The target is a PIN domain-containing protein from a Candidatus Woesearchaeota archaeon.

Target sequence: MVVFLDTYAIVEIDTNNQRYRKYVLDSIDVATTIFNLSEVYFVYLKKFGEKEADEIYEIVKVMVVPTDDDIIKEAMKFKLTHQKKRLSMADCIGYITALKLKAKFVTGDYASKELENVEFVR

Starting minibinder: NDDDDDDEEIKKELKEKLKEAKKELKEVKKELKEAPSDDVEGRQKLVKKGLRILAIMRWAQKILAN

Backbone model:
Amino acid sequence: MVVFLDTYAIVEIDTNNQRYRKYVLDSIDVATTIFNLSEVYFVYLKKFGEKEADEIYEIVKVMVVPTDDDIIKEAMKFKLTHQKKRLSMADCIGYITALKLKAKFVTGDYASKELENVEFVR
Amino acid sequence: NDDDDDDEEIKKELKEKLKEAKKELKEVKKELKEAPSDDVEGRQKLVKKGLRILAIMRWAQKILAN
């Protein structure tokens, strides 16, 4: 079983939210994108500093899956169609990537809650 | 008083747990560096192990900062 972890989910796992513990079990494979990785690094630079940001970066980068041209184009069309939701570029690329992987998009961000294929955890 | 002594013992245990977690994280990073790029199952296990170790480190650091 594969799940897609967005920036929110990765931070919640790292801060030991018990509702996210199942996503680090051996029975579940995890994926994210380089855009979510970039957001995680920035969040950690702000909150903790470069040392801590480097630590989580080196682990999270291993679960990054490729973002090809088709995903980017489809994600930006999706963003335009759902403009009222005010989803970030990373949210849209991650969402389309999750669909391509047949993976649930795991997030605690309310902006994504009502989308199909979302596993909302907060 | 007794509450202060308990706090110092808890902090000592958390500092040791943090030290052990940092050592384990270095080992996970080394194993990831050595793991073949096509060993998807092995790399997935190491990523999740790394995430679990990081969660322990953040938990301990947060308590020690208080």

All structures and changes in binding described here come from computation, not from measurement.

What does A55I, in the binder's second helix, do to the starting design?

Prediction: The swap is predicted to weaken binding greatly. Binder A55 rests against N16 in a target loop, and with isoleucine the complex has no reliable model. A branched side chain may need more room than this spot offers.

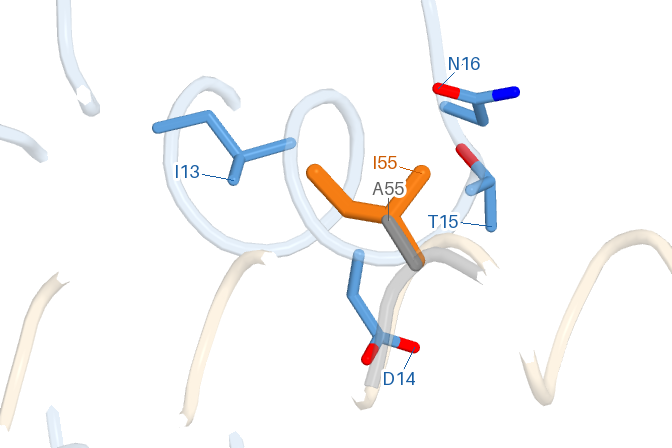
A55I is overlaid on the starting pose near target D14 and N16, with the old side chain gray, the new one orange and target residues blue. Only one of the repeated predictions is pictured each time, with dashes for its possible hydrogen bonds; the text follows the consensus of the predictions, so the two can differ.

How does K29E, in the first helix, fare?

Prediction: Binding is predicted to weaken sharply. Binder K29 only grazes target E55 and I59, yet the mutant has no dependable placement. An acid probably sits poorly between another acid and a hydrophobic side chain.

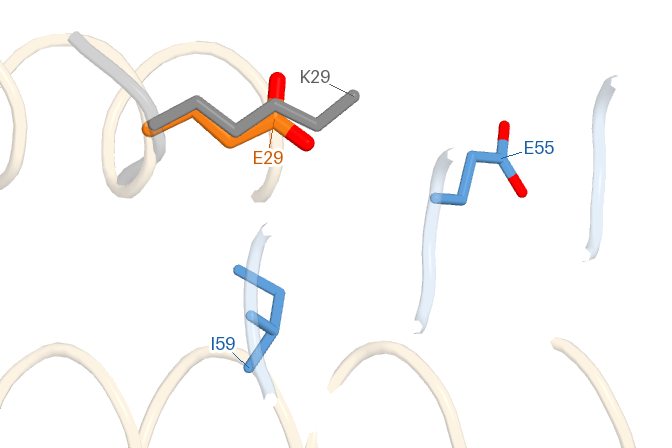
K29E is overlaid on the starting pose beside target E55 and I59.

What happens with L54V in the second helix?

Prediction: This mutant is predicted to bind far more weakly. Binder L54 lies against I56 and I59 on a target helix, and valine leaves the arrangement uncertain. It is still hydrophobic, but may be too short to reach them and is less suited to a helix.

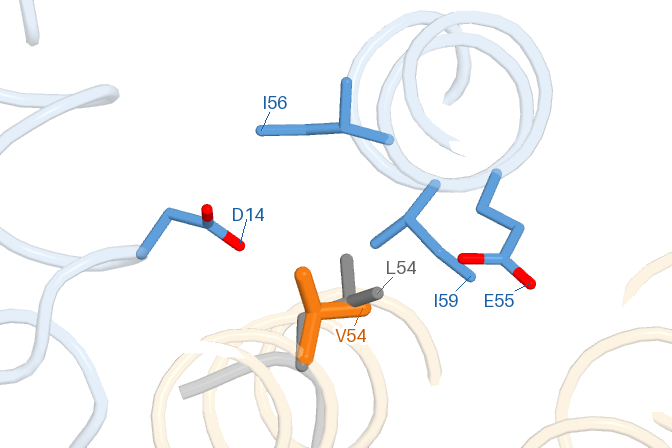
L54V is overlaid on the starting pose near target I56 and I59.

What about A55K?

Prediction: Lysine is predicted to weaken binding severely. Alanine's contact with target N16 gives way to a complex that cannot be modelled reliably. Since lysine and isoleucine differ so much in chemistry, size is a plausible shared cause.

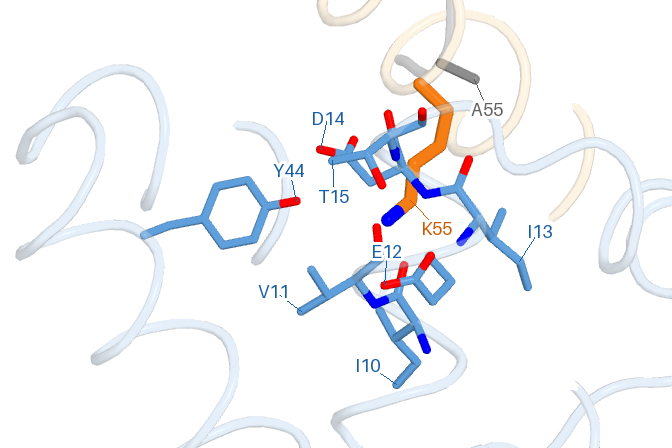
A55K is overlaid on the starting pose near target I13, D14, T15 and Y44.

And A55F?

Prediction: Binding is predicted to become much weaker. With a rigid ring replacing the methyl group beside target N16, no convincing pose emerges, which again suggests crowding.

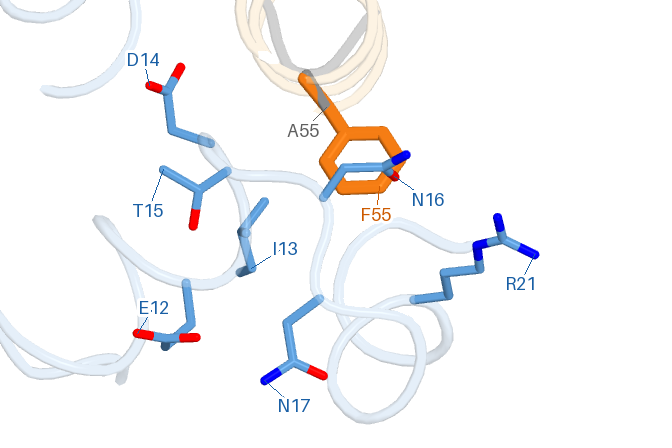
A55F is overlaid on the starting pose near target T15, N16 and R21.

What does M57R, in the second helix, change?

Prediction: It is predicted to strengthen binding. Binder M57 hardly reaches target E55, whereas arginine forms a salt bridge with it. Binder R58 also trades its packing against target E52 for a salt bridge. A long, positive side chain seems to suit this acidic stretch, and M57R is kept in the best design so far.

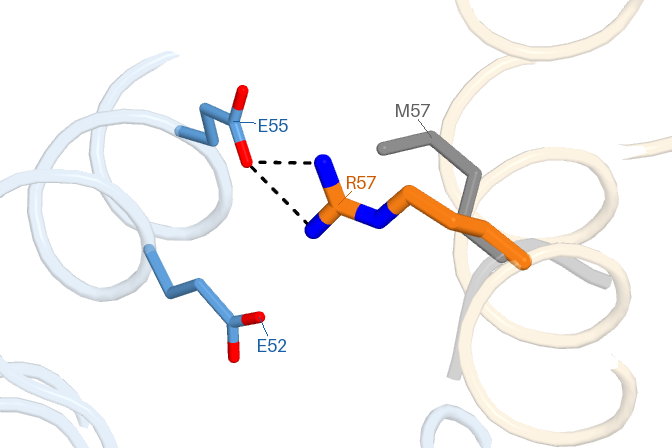
M57R is shown with target E52 and E55.

With M57R in place, what does V47A do in the second helix?

Prediction: Predicted binding stays about the same. Binder V47 touches target I59, V62 and M63, while alanine retains only V62. Binder L51 picks up M63, perhaps compensating, although binder L25 and R43 lose packing and binder K48 loses its salt bridge to target D29. The swap is not kept.

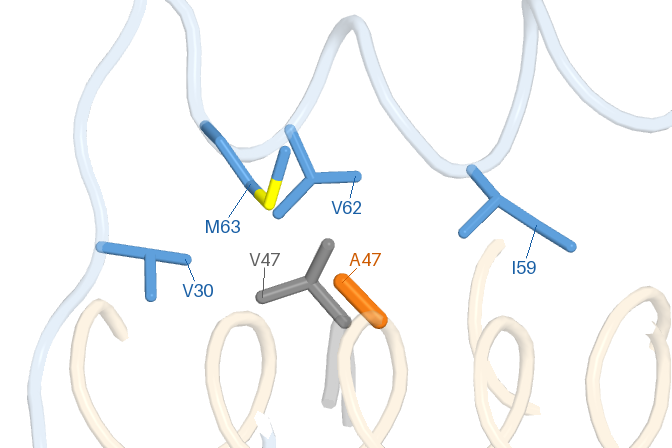
V47A is shown with target I59, V62 and M63.

How does E31K, in the first helix, compare with the best design so far?

Prediction: It is predicted to leave binding essentially unchanged. Neither side chain makes lasting contact with the target, which probably explains why reversing the charge matters so little. E31 stays.

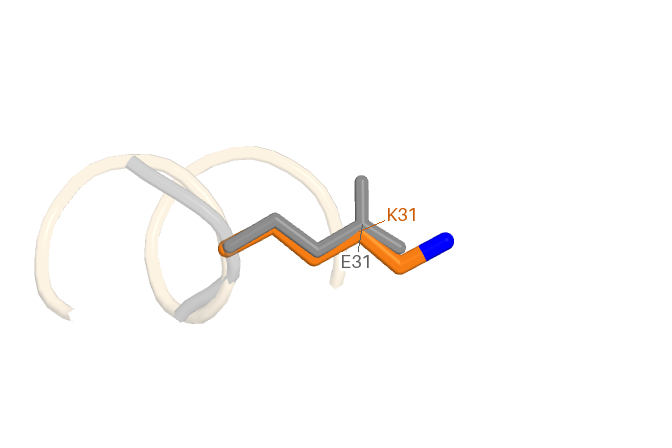
E31K is shown with no target residue close enough to draw.

What follows from V47E?

Prediction: The swap is predicted to weaken binding. Valine's contacts with target I59, V62 and M63 disappear, glutamate finds no steady partner, and the binder adopts a different pose. This hydrophobic patch apparently accepts a smaller side chain more readily than a buried charge.

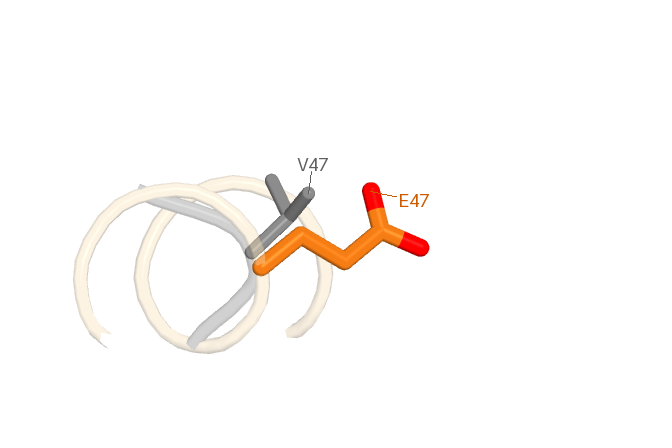
V47E is shown with the earlier binder overlaid on the mutant's pose and no target residue close enough to draw.

What is the effect of A55E?

Prediction: Binding is predicted to weaken. The new glutamate keeps alanine's contact with target N16 and adds a salt bridge to target R21, but binder L54 loses target I59. The charge pair may soften the cost of a larger side chain without repaying it, so A55 stays.

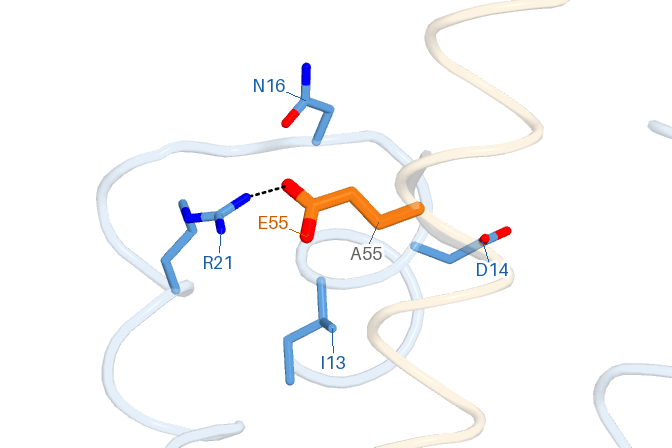
A55E is shown with target N16 and R21.

How does Q44R, in the second helix, turn out?

Prediction: It is predicted to weaken binding drastically. Binder Q44 lies against D29 in a target strand and hydrogen-bonds to the backbone of target V30. With arginine there is no trustworthy pose, despite the nearby acid. Glutamine's length and hydrogen-bonding geometry probably matter more here than charge.

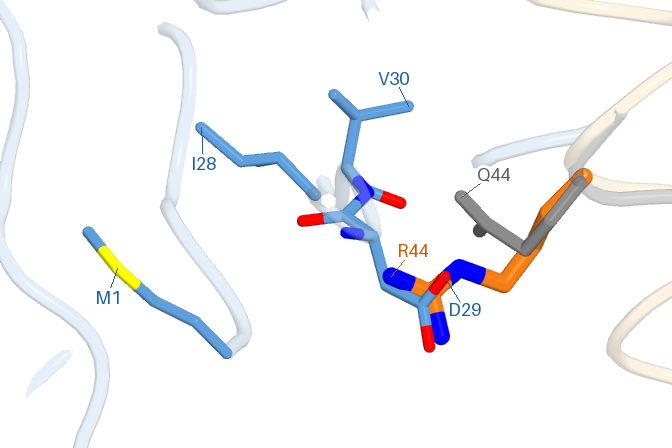
Q44R is overlaid on the earlier pose near target D29 and V30.

What does K29L do in the first helix?

Prediction: Leucine is predicted to strengthen binding. Where lysine only brushed target E55, leucine packs against both E55 and I59. Binder L32 gains target I59 as binder L25 loses it, and binder R57 adds a salt bridge to target E52. Taken with K29E, this suggests the site prefers hydrophobic packing to either charge. K29L joins M57R in the best design so far.

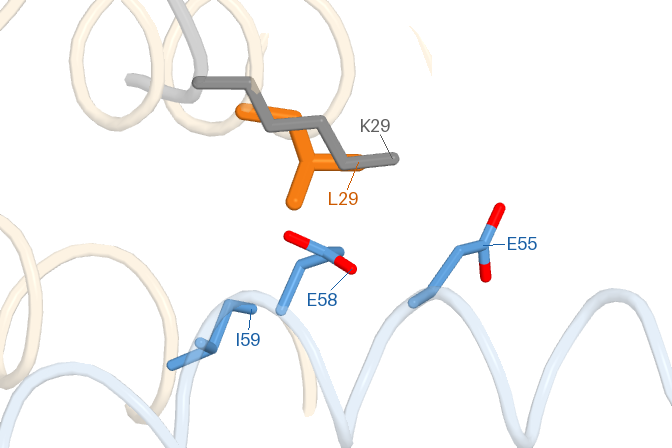
K29L is shown with target E55, E58 and I59.

What happens when K22E, also in the first helix, is added?

Prediction: This mutant is predicted to bind more strongly. Binder K22 has no steady partner, but glutamate forms a salt bridge with target K51. That gain seems to outweigh several costs: E22 sits near the like charge of target E55, while binder R57 ends up near target K51 and loses its bridge to target E52. The best design so far becomes K22E+K29L+M57R.

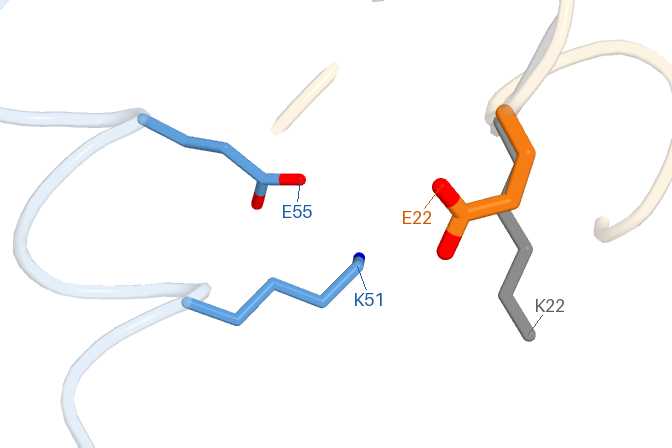
K22E is shown with target K51 and E55.

How does V47A fare on this background?

Prediction: No appreciable change in binding is predicted. Alanine keeps target V62 but gives up M63, and binder K48 again loses its salt bridge to target D29. The contacts do not explain why these losses cost so little. V47 is retained.

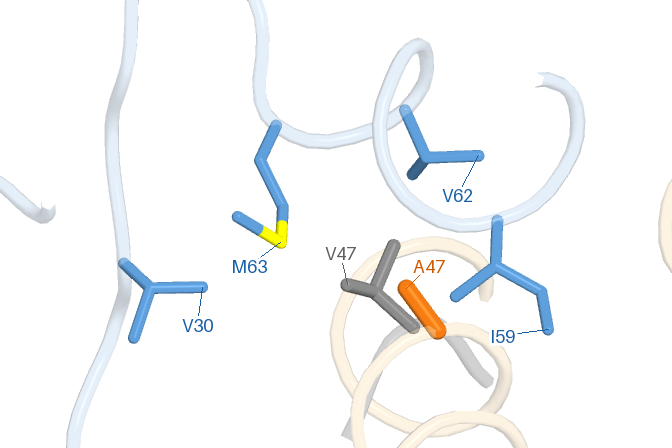
V47A is shown on the updated design with target V62 and M63.

What about D38S, in the loop between the binder's helices?

Prediction: Binding is predicted to hold roughly steady. Neither aspartate nor serine touches the target consistently, so the lost charge probably has little bearing on the interface. The swap is not carried forward.

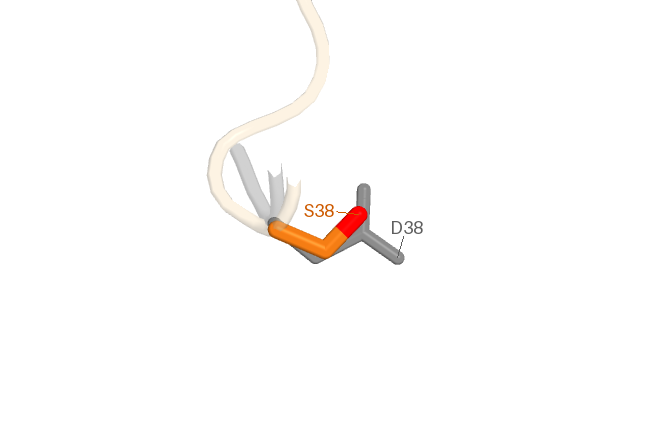
D38S is shown with no target residue close enough to draw.

What does G50K do in the second helix?

Prediction: It is predicted to weaken binding greatly. Binder G50 only skims target I59, and the lysine mutant cannot be placed with confidence. Having no side chain, glycine may let the helices approach closely, whereas lysine would push bulk and charge toward a hydrophobic surface.

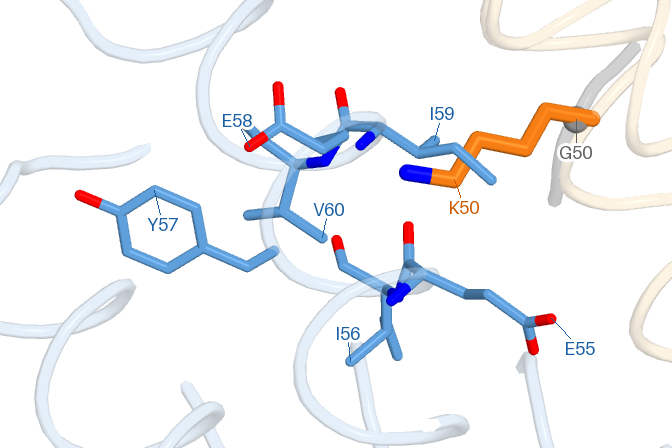
G50K is overlaid on the earlier pose near target I56, I59 and V60.

And Q61P, near the end of the second helix?

Prediction: Binding is predicted to weaken markedly. Binder Q61 just reaches target E52, proline makes no lasting contact, and binder L51 newly touches target I13. These small shifts hardly explain the loss. More likely, proline, which lacks a backbone NH, distorts the helix carrying R57 and R58. Q61 stays.

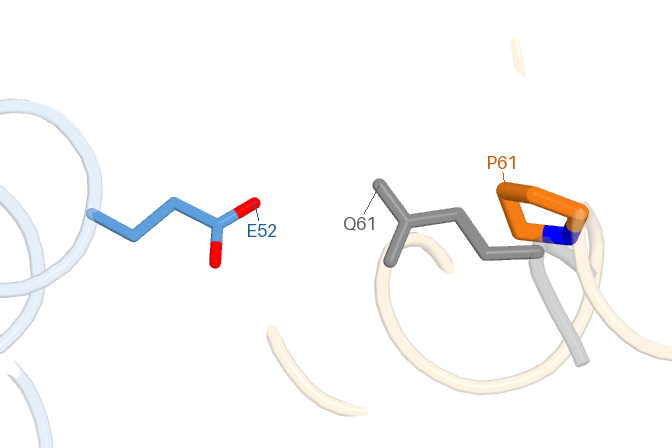
Q61P is shown with target E52.

The best design overall is K22E+K29L+M57R. It is predicted to bind much more strongly than the starting design, and its interface is modelled with confidence.

Final sequence: NDDDDDDEEIKKELKEKLKEAEKELKEVLKELKEAPSDDVEGRQKLVKKGLRILAIRRWAQKILAN

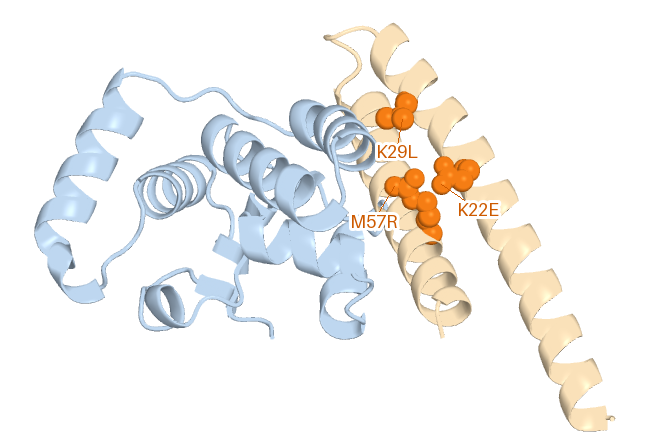
The final complex is shown with the target pale blue, the binder pale orange and the side chains changed by K22E+K29L+M57R as orange spheres.

For this target, the predictions favor hydrophobic side chains over its V24, I56, I59, V62 and M63, supplied by binder L29, L32, V47, L51 and L54. Leucine is preferred to valine at 54, while 47 tolerates alanine. On one side of this patch, the modelled interface uses binder Q44, K48 and R52 to hydrogen-bond to the target backbone between V24 and V30, with K48 and R52 also pairing with target D29 and D26. On the other side, the predictions favor matched charges: binder E22 with target K51 and binder R57 with target E55, alongside binder R58 with target D14 and E52.

They also favor keeping binder G50 and A55 small, and avoiding acids at binder positions 29 and 47, arginine at 44 and proline at 61.